A phenylalanine on one of the target's helices presents its ring in the middle of this site, with a methionine, a leucine and a tryptophan continuing the greasy surface on one side and a pair of acidic residues on the other. The target is a DUF2949 domain-containing protein from Cyanophyceae, possibly just one domain of it, and the binder is a 79-residue minibinder. All the structures here are computed, and every effect on binding comes from a calculation on the modelled interface, with no measurement behind it.

Target sequence: MPSQRQKQLIEFLQTELAVSSEAIAMGLRKAGQTTNLLPMALWQYGLVSTEQLSQIFDWLEEFGPAAP

Starting binder sequence: SFSPAQQKRRAALAKRLKRVAQRVLPKLSKTLTRKMERQMAAIPPDEVAEFVGHLVDGMGGSEADKREVEEIKAELAAI

The predicted pose of the binder on its target:
């Protein structure tokens, strides 16, 4: 089940980067057992650009490294 | 959870994964490379393995690099 942080990441992808729900679903399937790897899966399959990946990492750093 | 010896083995495998990543990272900007290094430092070894797998595949890494990532994943799973 996605954490609150992961739900917030998905919202960022949809609203700020205009990533489609279908692309997000594919990325989640390809992220293996860890949804925290969603940006890398999206990037690997061409669903986000390298520039968008950089923006996603900026977002993650602003909201991480969080406490457990 | 992992014993101290298991944690040491897992850390060594994570270091091997980071060395594989370093072979493909120079094809990216220095800024993105640094961001990826920070992401890998913030996640456990099993997640580093998946991260590096995505990276190598996305960069079109050599078959040797892809094979090494899979070997490291197998070693992690055996711990």
């Amino acid at each position: 089940m996605p954490s609150q942080r992961q739900k917030q990441l998905i919202e960022f992808l949809q609203t700020e980067l205009a990533v489609s729900s279908e692309a997000i679903a594919m990325g989640l399937r390809k992220a293996g057992q860890t949804t925290n790897l969603l940006p890398m899966a999206l990037w690997q399959y061409g669903l986000v650009s390298t520039e968008q990946l950089s923006q996603i990492f900026d977002w993650l750093e602003e909201f991480g490294p969080a406490a457990p | 959870s992992f014993s101290p010896a298991q944690q040491k083995r897992r850390a060594a495998l994570a270091k091997r994964l980071k060395r594989v990543a370093q072979r493909v990272l120079p094809k990216l900007s220095k800024t993105l490379t640094r961001k990826m290094e920070r992401q890998m430092a913030a996640i456990p070894p099993d997640e580093v393995a998946e991260f590096v797998g995505h990276l190598v595949d996305g960069m079109g890494g050599s078959e040797a690099d892809k094979r090494e990532v899979e070997e490291i994943k197998a070693e992690l799973a055996a711990i």

The binder meets the target with its second and third helices. From the second, Leu32, Lys35, Met36 and Gln39 gather around the target's Phe57, while Lys35 and Arg38 form salt bridges with the target's Asp58 and Glu61. From the third, Phe51, His54 and Leu55 cover the target's Met40, flanked by contacts running from Thr34 and Leu37 to Trp43 and Gln44. Each trial makes substitutions in the binder and is compared with the reference, the best design up to that point, which to begin with is the starting sequence.

## Trial 1: Position 38

With Arg38→His, the modelled interaction gets much weaker. The arginine, on the second helix, forms a salt bridge with the target's Glu61. Histidine still rests against that glutamate and hydrogen bonds to it, but it is shorter and mostly uncharged at neutral pH, and the salt bridge is gone. The binder's Phe51 also loses touch with the target's Phe57. A hydrogen bond seems a poor replacement for the charge pair, and Arg38 stays.

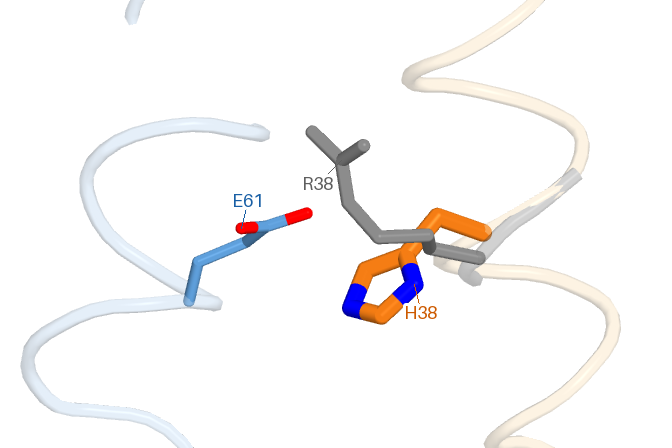
Arg38→His beside the target's Glu61, with the old side chain in gray, the new one in orange and target residues in blue. Only one of the repeated predictions is pictured each time, with dashes for its possible hydrogen bonds; the discussion ignores those that don't recur across predictions.

## Trial 2: Positions 38, 51 and 55

Arg38→Leu + Phe51→Tyr + Leu55→Tyr scores far below the reference. Leucine has no charge to offer the target's Glu61 and only grazes it. On the third helix, Tyr51 keeps the target's Leu37 and Met40 but loses Phe57, and Tyr55 gives up Met40 and hardly reaches Trp43.

The neighbours suffer too: the binder's His54 comes away from Met40 and Ala41, and its Asp57 from Gln44, although Gln39 picks up the target's Leu60. The larger, more polar tyrosines may keep the helix from seating, but their effect cannot be separated from that of the lost salt bridge. All three are discarded.

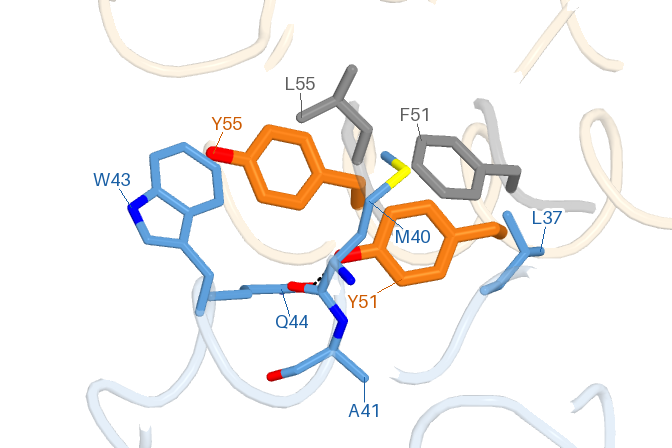
Phe51→Tyr and Leu55→Tyr near the target's Leu37, Met40, Ala41, Trp43 and Gln44, with the old binder laid onto the new pose.

## Trial 3: Positions 38, 39 and 47

The combination Arg38→Ser + Gln39→Glu + Glu47→Ala is predicted to destabilize the complex severely. The model cannot place this binder with any certainty, so only the old contacts can be read: Arg38 with the target's Glu61, Gln39 with Phe57 and Glu47 with Thr34. Removing a positive charge and adding a negative one next door plausibly suits this acidic edge badly, though no single substitution can be blamed. The reference stands.

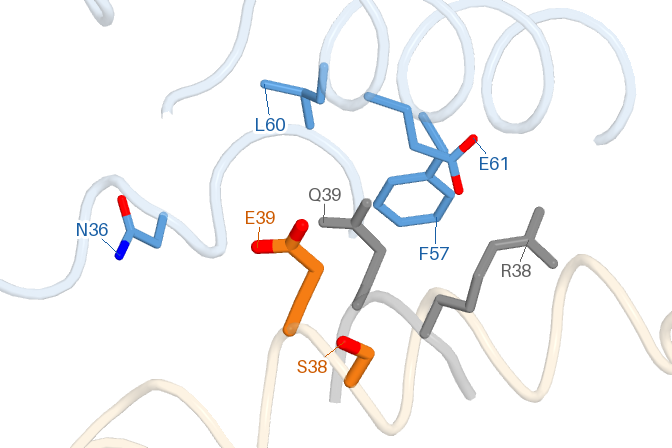
Gln39→Glu and Arg38→Ser, shown with the target's Asn36, Phe57, Leu60 and Glu61.

## Trial 4: Position 47

Glu47→Tyr comes out level with the reference in the prediction. The glutamate, near the start of the third helix, lies against Thr34 in a target loop, whereas the tyrosine leaves Thr34 and just brushes Leu37. Since both the charge and the contact can go at no apparent cost, this looks like a forgiving rim position. The tyrosine is not kept.

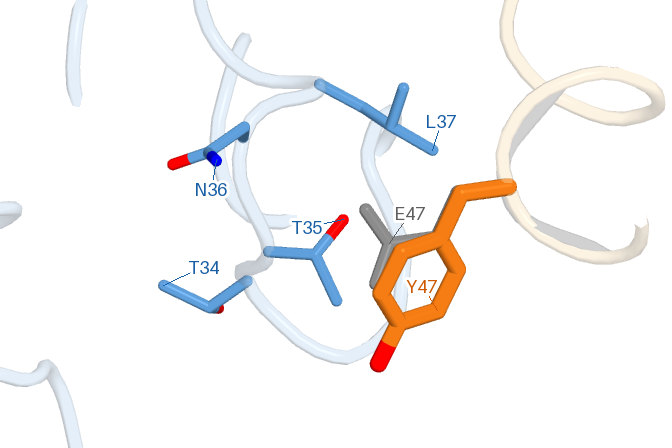
Glu47→Tyr next to the target's Thr34, Thr35, Asn36 and Leu37.

## Trial 5: Position 35

The binder carrying Lys35→Gly is predicted to bind far more weakly. This lysine makes use of its whole length, lying along the target's Phe57, hydrogen bonding to Ser54 and forming a salt bridge with Asp58. Glycine retains only a faint touch on Phe57, and new contacts from the binder's Leu32 to Leu53 and from Arg38 to Glu61 do not compensate. The missing side chain is the likely cause, perhaps aggravated by glycine's tendency to loosen a helix. Lys35 is retained.

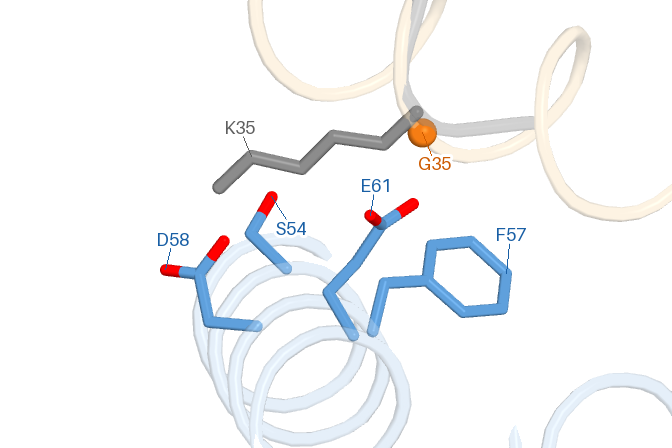
Lys35→Gly facing the target's Ser54, Phe57, Asp58 and Glu61.

## Trial 6: Positions 38, 51 and 57

Arg38→Asp + Phe51→His + Asp57→Gln comes out far behind in the prediction. No dependable arrangement of the complex emerges, so the explanation rests on chemistry. Aspartate puts a negative charge where the binder used to pair with the target's Glu61, and histidine brings a polar ring to the hydrophobic patch of Leu37, Met40 and Phe57. Either could be costly, while the effect of replacing the binder's Asp57, which lay against the target's Gln44, is hidden among them. None is carried forward.

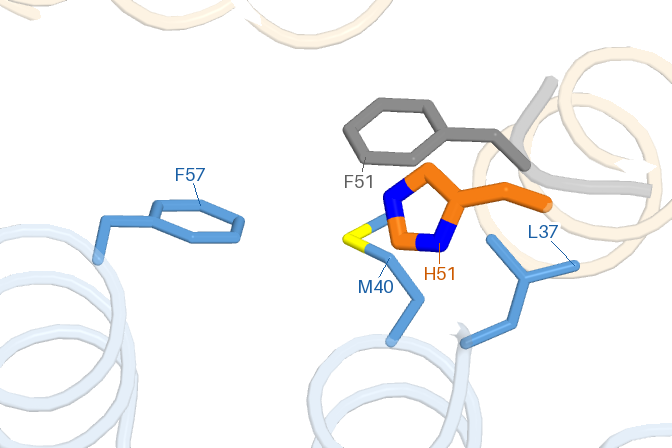
Phe51→His with the target's Leu37, Met40 and Phe57, the variant being laid onto the earlier design's pose.

## Trial 7: Position 54

His54→Phe makes the modelled interaction stronger. The histidine, midway along the third helix, touches the target's Met40 and Ala41 and hydrogen bonds to Gln44. Phenylalanine cannot make that bond, but it stays against all of these residues and extends to Leu37 and Lys30.

The spot is lined largely with carbon, to which the long lysine side chain can contribute, so a nonpolar ring probably gains more by covering it than the hydrogen bond was worth. This design becomes the reference.

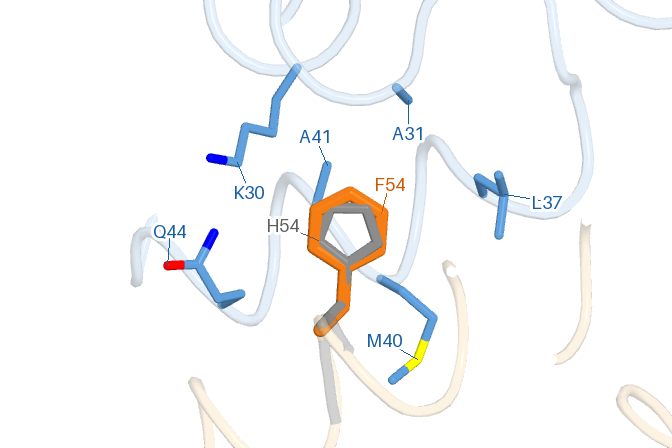
His54→Phe among the target's Lys30, Ala31, Leu37, Met40, Ala41 and Gln44.

## Trial 8: Positions 29, 43 and 47

Ser29→Pro + Ile43→Met + Glu47→Gln scores above the Phe54 reference. The substituted residues keep their old roles: position 29, in a loop, has no lasting contact with the target, Met43 in the next loop meets the target's Asn36 as isoleucine did, and Gln47 still lies against Thr34. What differs is the binder's Leu32, which now also reaches the target's Thr50 and Leu53.

Proline might stiffen the approach to the second helix and settle that leucine, but the contacts do not show which substitution matters. All three join Phe54 in the new reference.

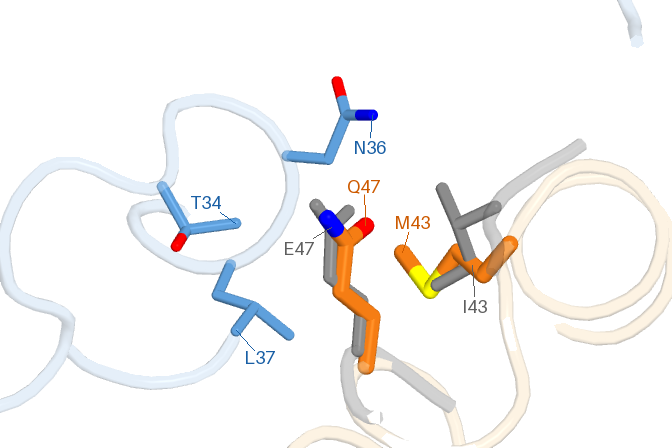
Glu47→Gln and Ile43→Met beside the target's Thr34, Asn36 and Leu37.

## Trial 9: Position 41

Ala41→Gly leaves predicted binding essentially unchanged. Neither residue makes a persistent contact with the target from this point late in the second helix, so losing the methyl group takes nothing from the interface. Any cost to the helix goes unregistered, and the reference keeps its alanine.

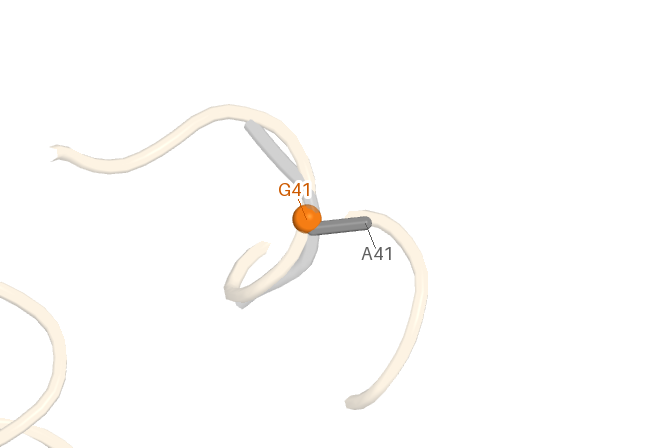
Ala41→Gly, with no target residue near enough to be drawn.

## Trial 10: Position 51

Phe51→Lys is predicted to destabilize the complex badly. The phenylalanine bridges the target's Leu37, Met40 and Phe57, and with lysine in its place the model no longer settles on a trustworthy pose. Presumably the loss of the ring, together with a charge on so oily a surface, undoes the centre of the interface. This time the substitution is alone, so the effect belongs to position 51, and Phe51 stays.

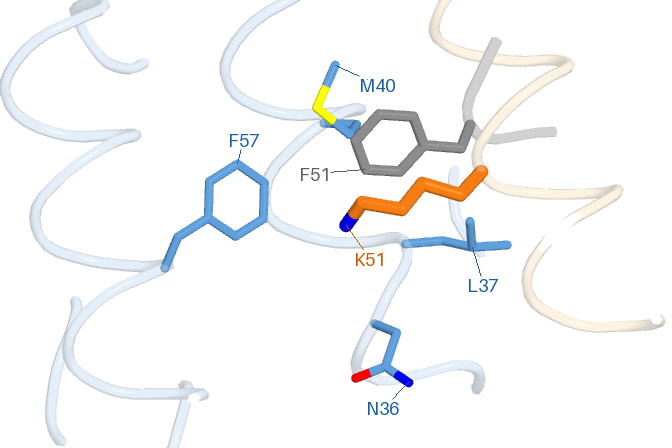
Phe51→Lys, shown with the target's Asn36, Leu37, Met40 and Phe57.

## Trial 11: Positions 36, 46 and 54

With Met36→Phe + Asp46→Glu + Phe54→Met, the design comes out behind in the prediction. Phe36 keeps methionine's contacts with the target's Met40 and Phe57 and adds Leu53, while position 46 stays clear of the target. Met54 preserves most of the ring's contacts but lets go of Leu37.

Elsewhere, the binder's Leu32 loses Leu53 and its Leu55 loses Met40. The bulk at 36 may displace its neighbours, or flexible methionine may cover less than the ring at 54; the trial cannot distinguish these. The set is dropped.

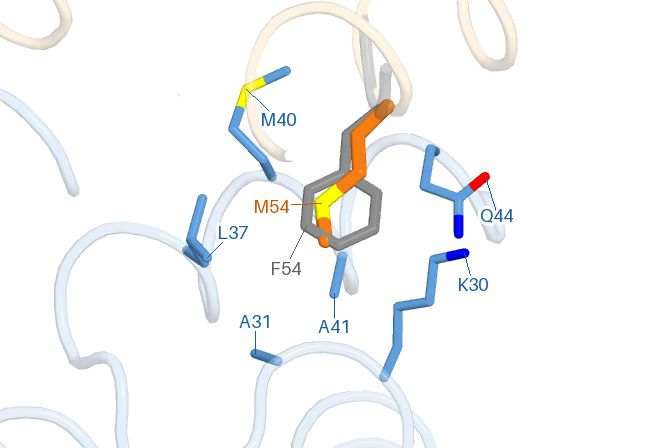
Phe54→Met among the target's Lys30, Ala31, Leu37, Met40, Ala41 and Gln44.

## Trial 12: Positions 32, 35 and 42

Leu32→Phe + Lys35→Val + Ala42→Met weakens the modelled interaction considerably. Phe32 holds on to the target's Thr50 and Leu53 but loses Ser54 and Phe57. Val35 touches those last two, yet can supply neither the hydrogen bond to Ser54 nor the salt bridge to Asp58.

The rest of the helix adjusts: Met42 reaches the target's Glu61, Arg38 gains a salt bridge to Asp58, and Met36 trades Met40 for Leu53. Given the glycine result, losing Lys35 is a reasonable suspect, though it is not isolated here. The reference is unchanged.

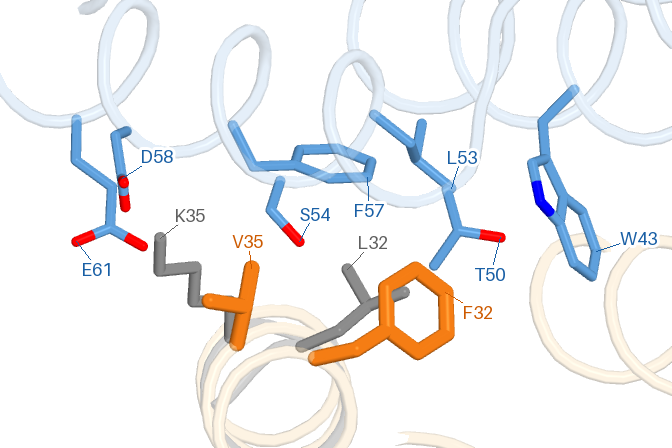
Leu32→Phe and Lys35→Val with the target's Trp43, Thr50, Leu53, Ser54, Phe57, Asp58 and Glu61.

## Trial 13: Position 42

Ala42→Arg scores about the same as the reference. Alanine, at the end of the second helix, makes no steady contact with the target. Arginine is long enough to hydrogen bond to the backbone of the target's Pro65, but it also comes near the like charge of the target's Arg5. The two effects may cancel, or both may be minor at this edge. The arginine is not adopted.

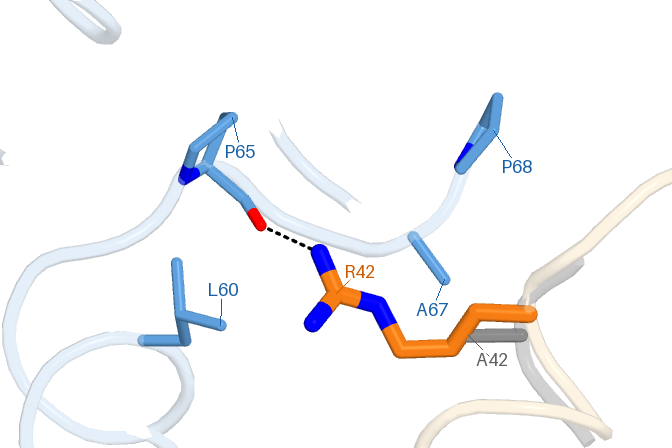
Ala42→Arg near the target's Leu60, Pro65, Ala67 and Pro68.

## Trial 14: Position 59

Met59→Ile is predicted to bind about as tightly as the reference. Methionine leans on the target's Trp43 from the far end of the third helix, and the shorter, branched isoleucine scarcely reaches the indole. The binder's Leu28 now contacts that tryptophan, which may make up the difference. Met59 remains.

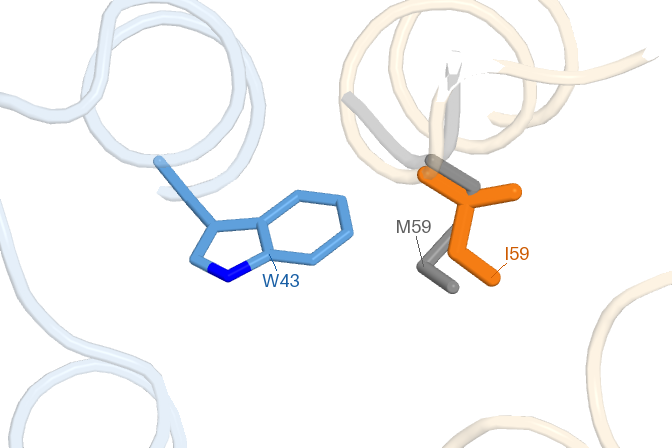
Met59→Ile beside the target's Trp43.

## Trial 15: Position 32

Leu32→Thr makes no appreciable difference to the modelled interaction. Leucine spans the target's Thr50, Leu53, Ser54 and Phe57, whereas threonine touches only Thr50, with the binder's Lys35 settling against Ser54. The contacts would suggest a loss and do not explain its absence. The result also cautions against crediting Leu32's wider reach for the gain in trial 8. The reference keeps leucine.

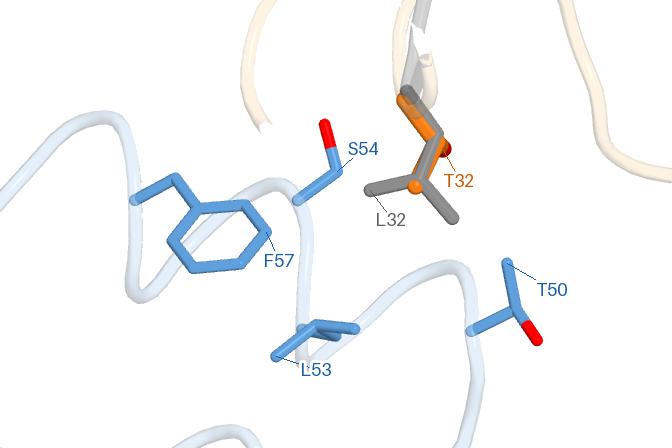
Leu32→Thr facing the target's Thr50, Leu53, Ser54 and Phe57.

## Trial 16: Position 55

The design with Leu55→Phe scores far below the reference. Both side chains sit against the target's Met40 and Trp43, so the contacts alone give no reason for the drop. One possibility is that the space fits a leucine but not a broad, rigid ring, which would agree with the poor seating of tyrosine here in trial 2. Leu55 is kept.

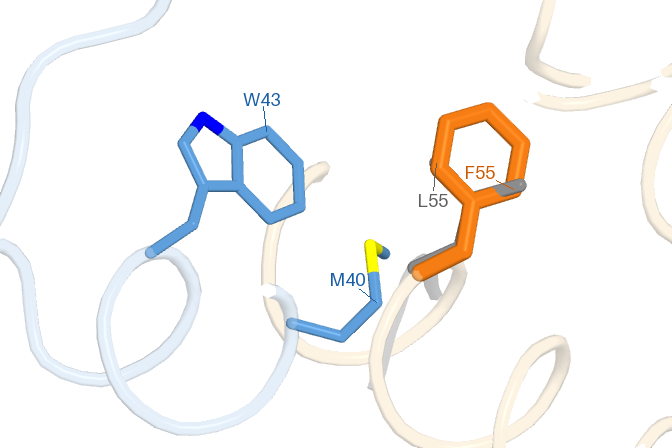
Leu55→Phe with the target's Met40 and Trp43.

The best design overall is the one from trial 8, carrying Ser29→Pro + Ile43→Met + Glu47→Gln + His54→Phe. It scores far above the starting binder, and its interface is modelled with confidence.

Final binder sequence: SFSPAQQKRRAALAKRLKRVAQRVLPKLPKTLTRKMERQMAAMPPDQVAEFVGFLVDGMGGSEADKREVEEIKAELAAI

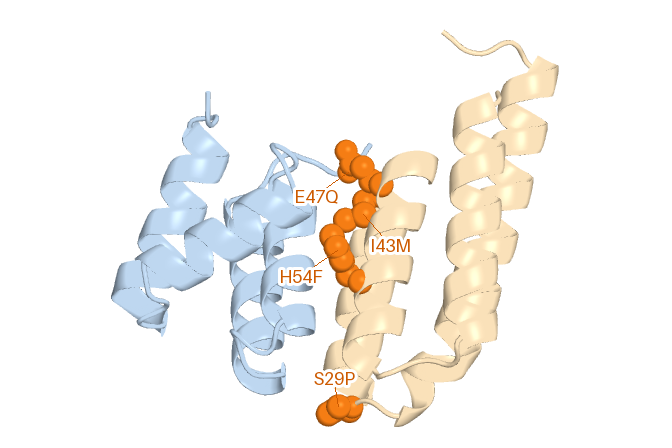
The whole final complex, with the target in pale blue, the binder in pale orange and the side chains that differ from the start as orange spheres.

What the predictions favor against this target is a closely fitted hydrophobic centre with positive charges along one edge. In the centre, they favor phenylalanine at binder position 51, across the target's Leu37, Met40 and Phe57, and another at 54, reaching from Lys30 to Gln44. Position 55 does best with leucine against Met40 and Trp43, and methionine at 36 serves over Met40 and Phe57, though it is never tested alone. At the edge, they favor long basic side chains, with Lys35 paired to the target's Asp58 and Arg38 to its Glu61.

Binder positions 32, 41, 42, 47 and 59 each tolerate the single substitution tried, without a predicted gain. The changes to avoid, on these predictions, are shortening or neutralizing Lys35 or Arg38, putting a charge at 51, and putting an aromatic ring at 55, even though the same ring is favored at the neighbouring position 54.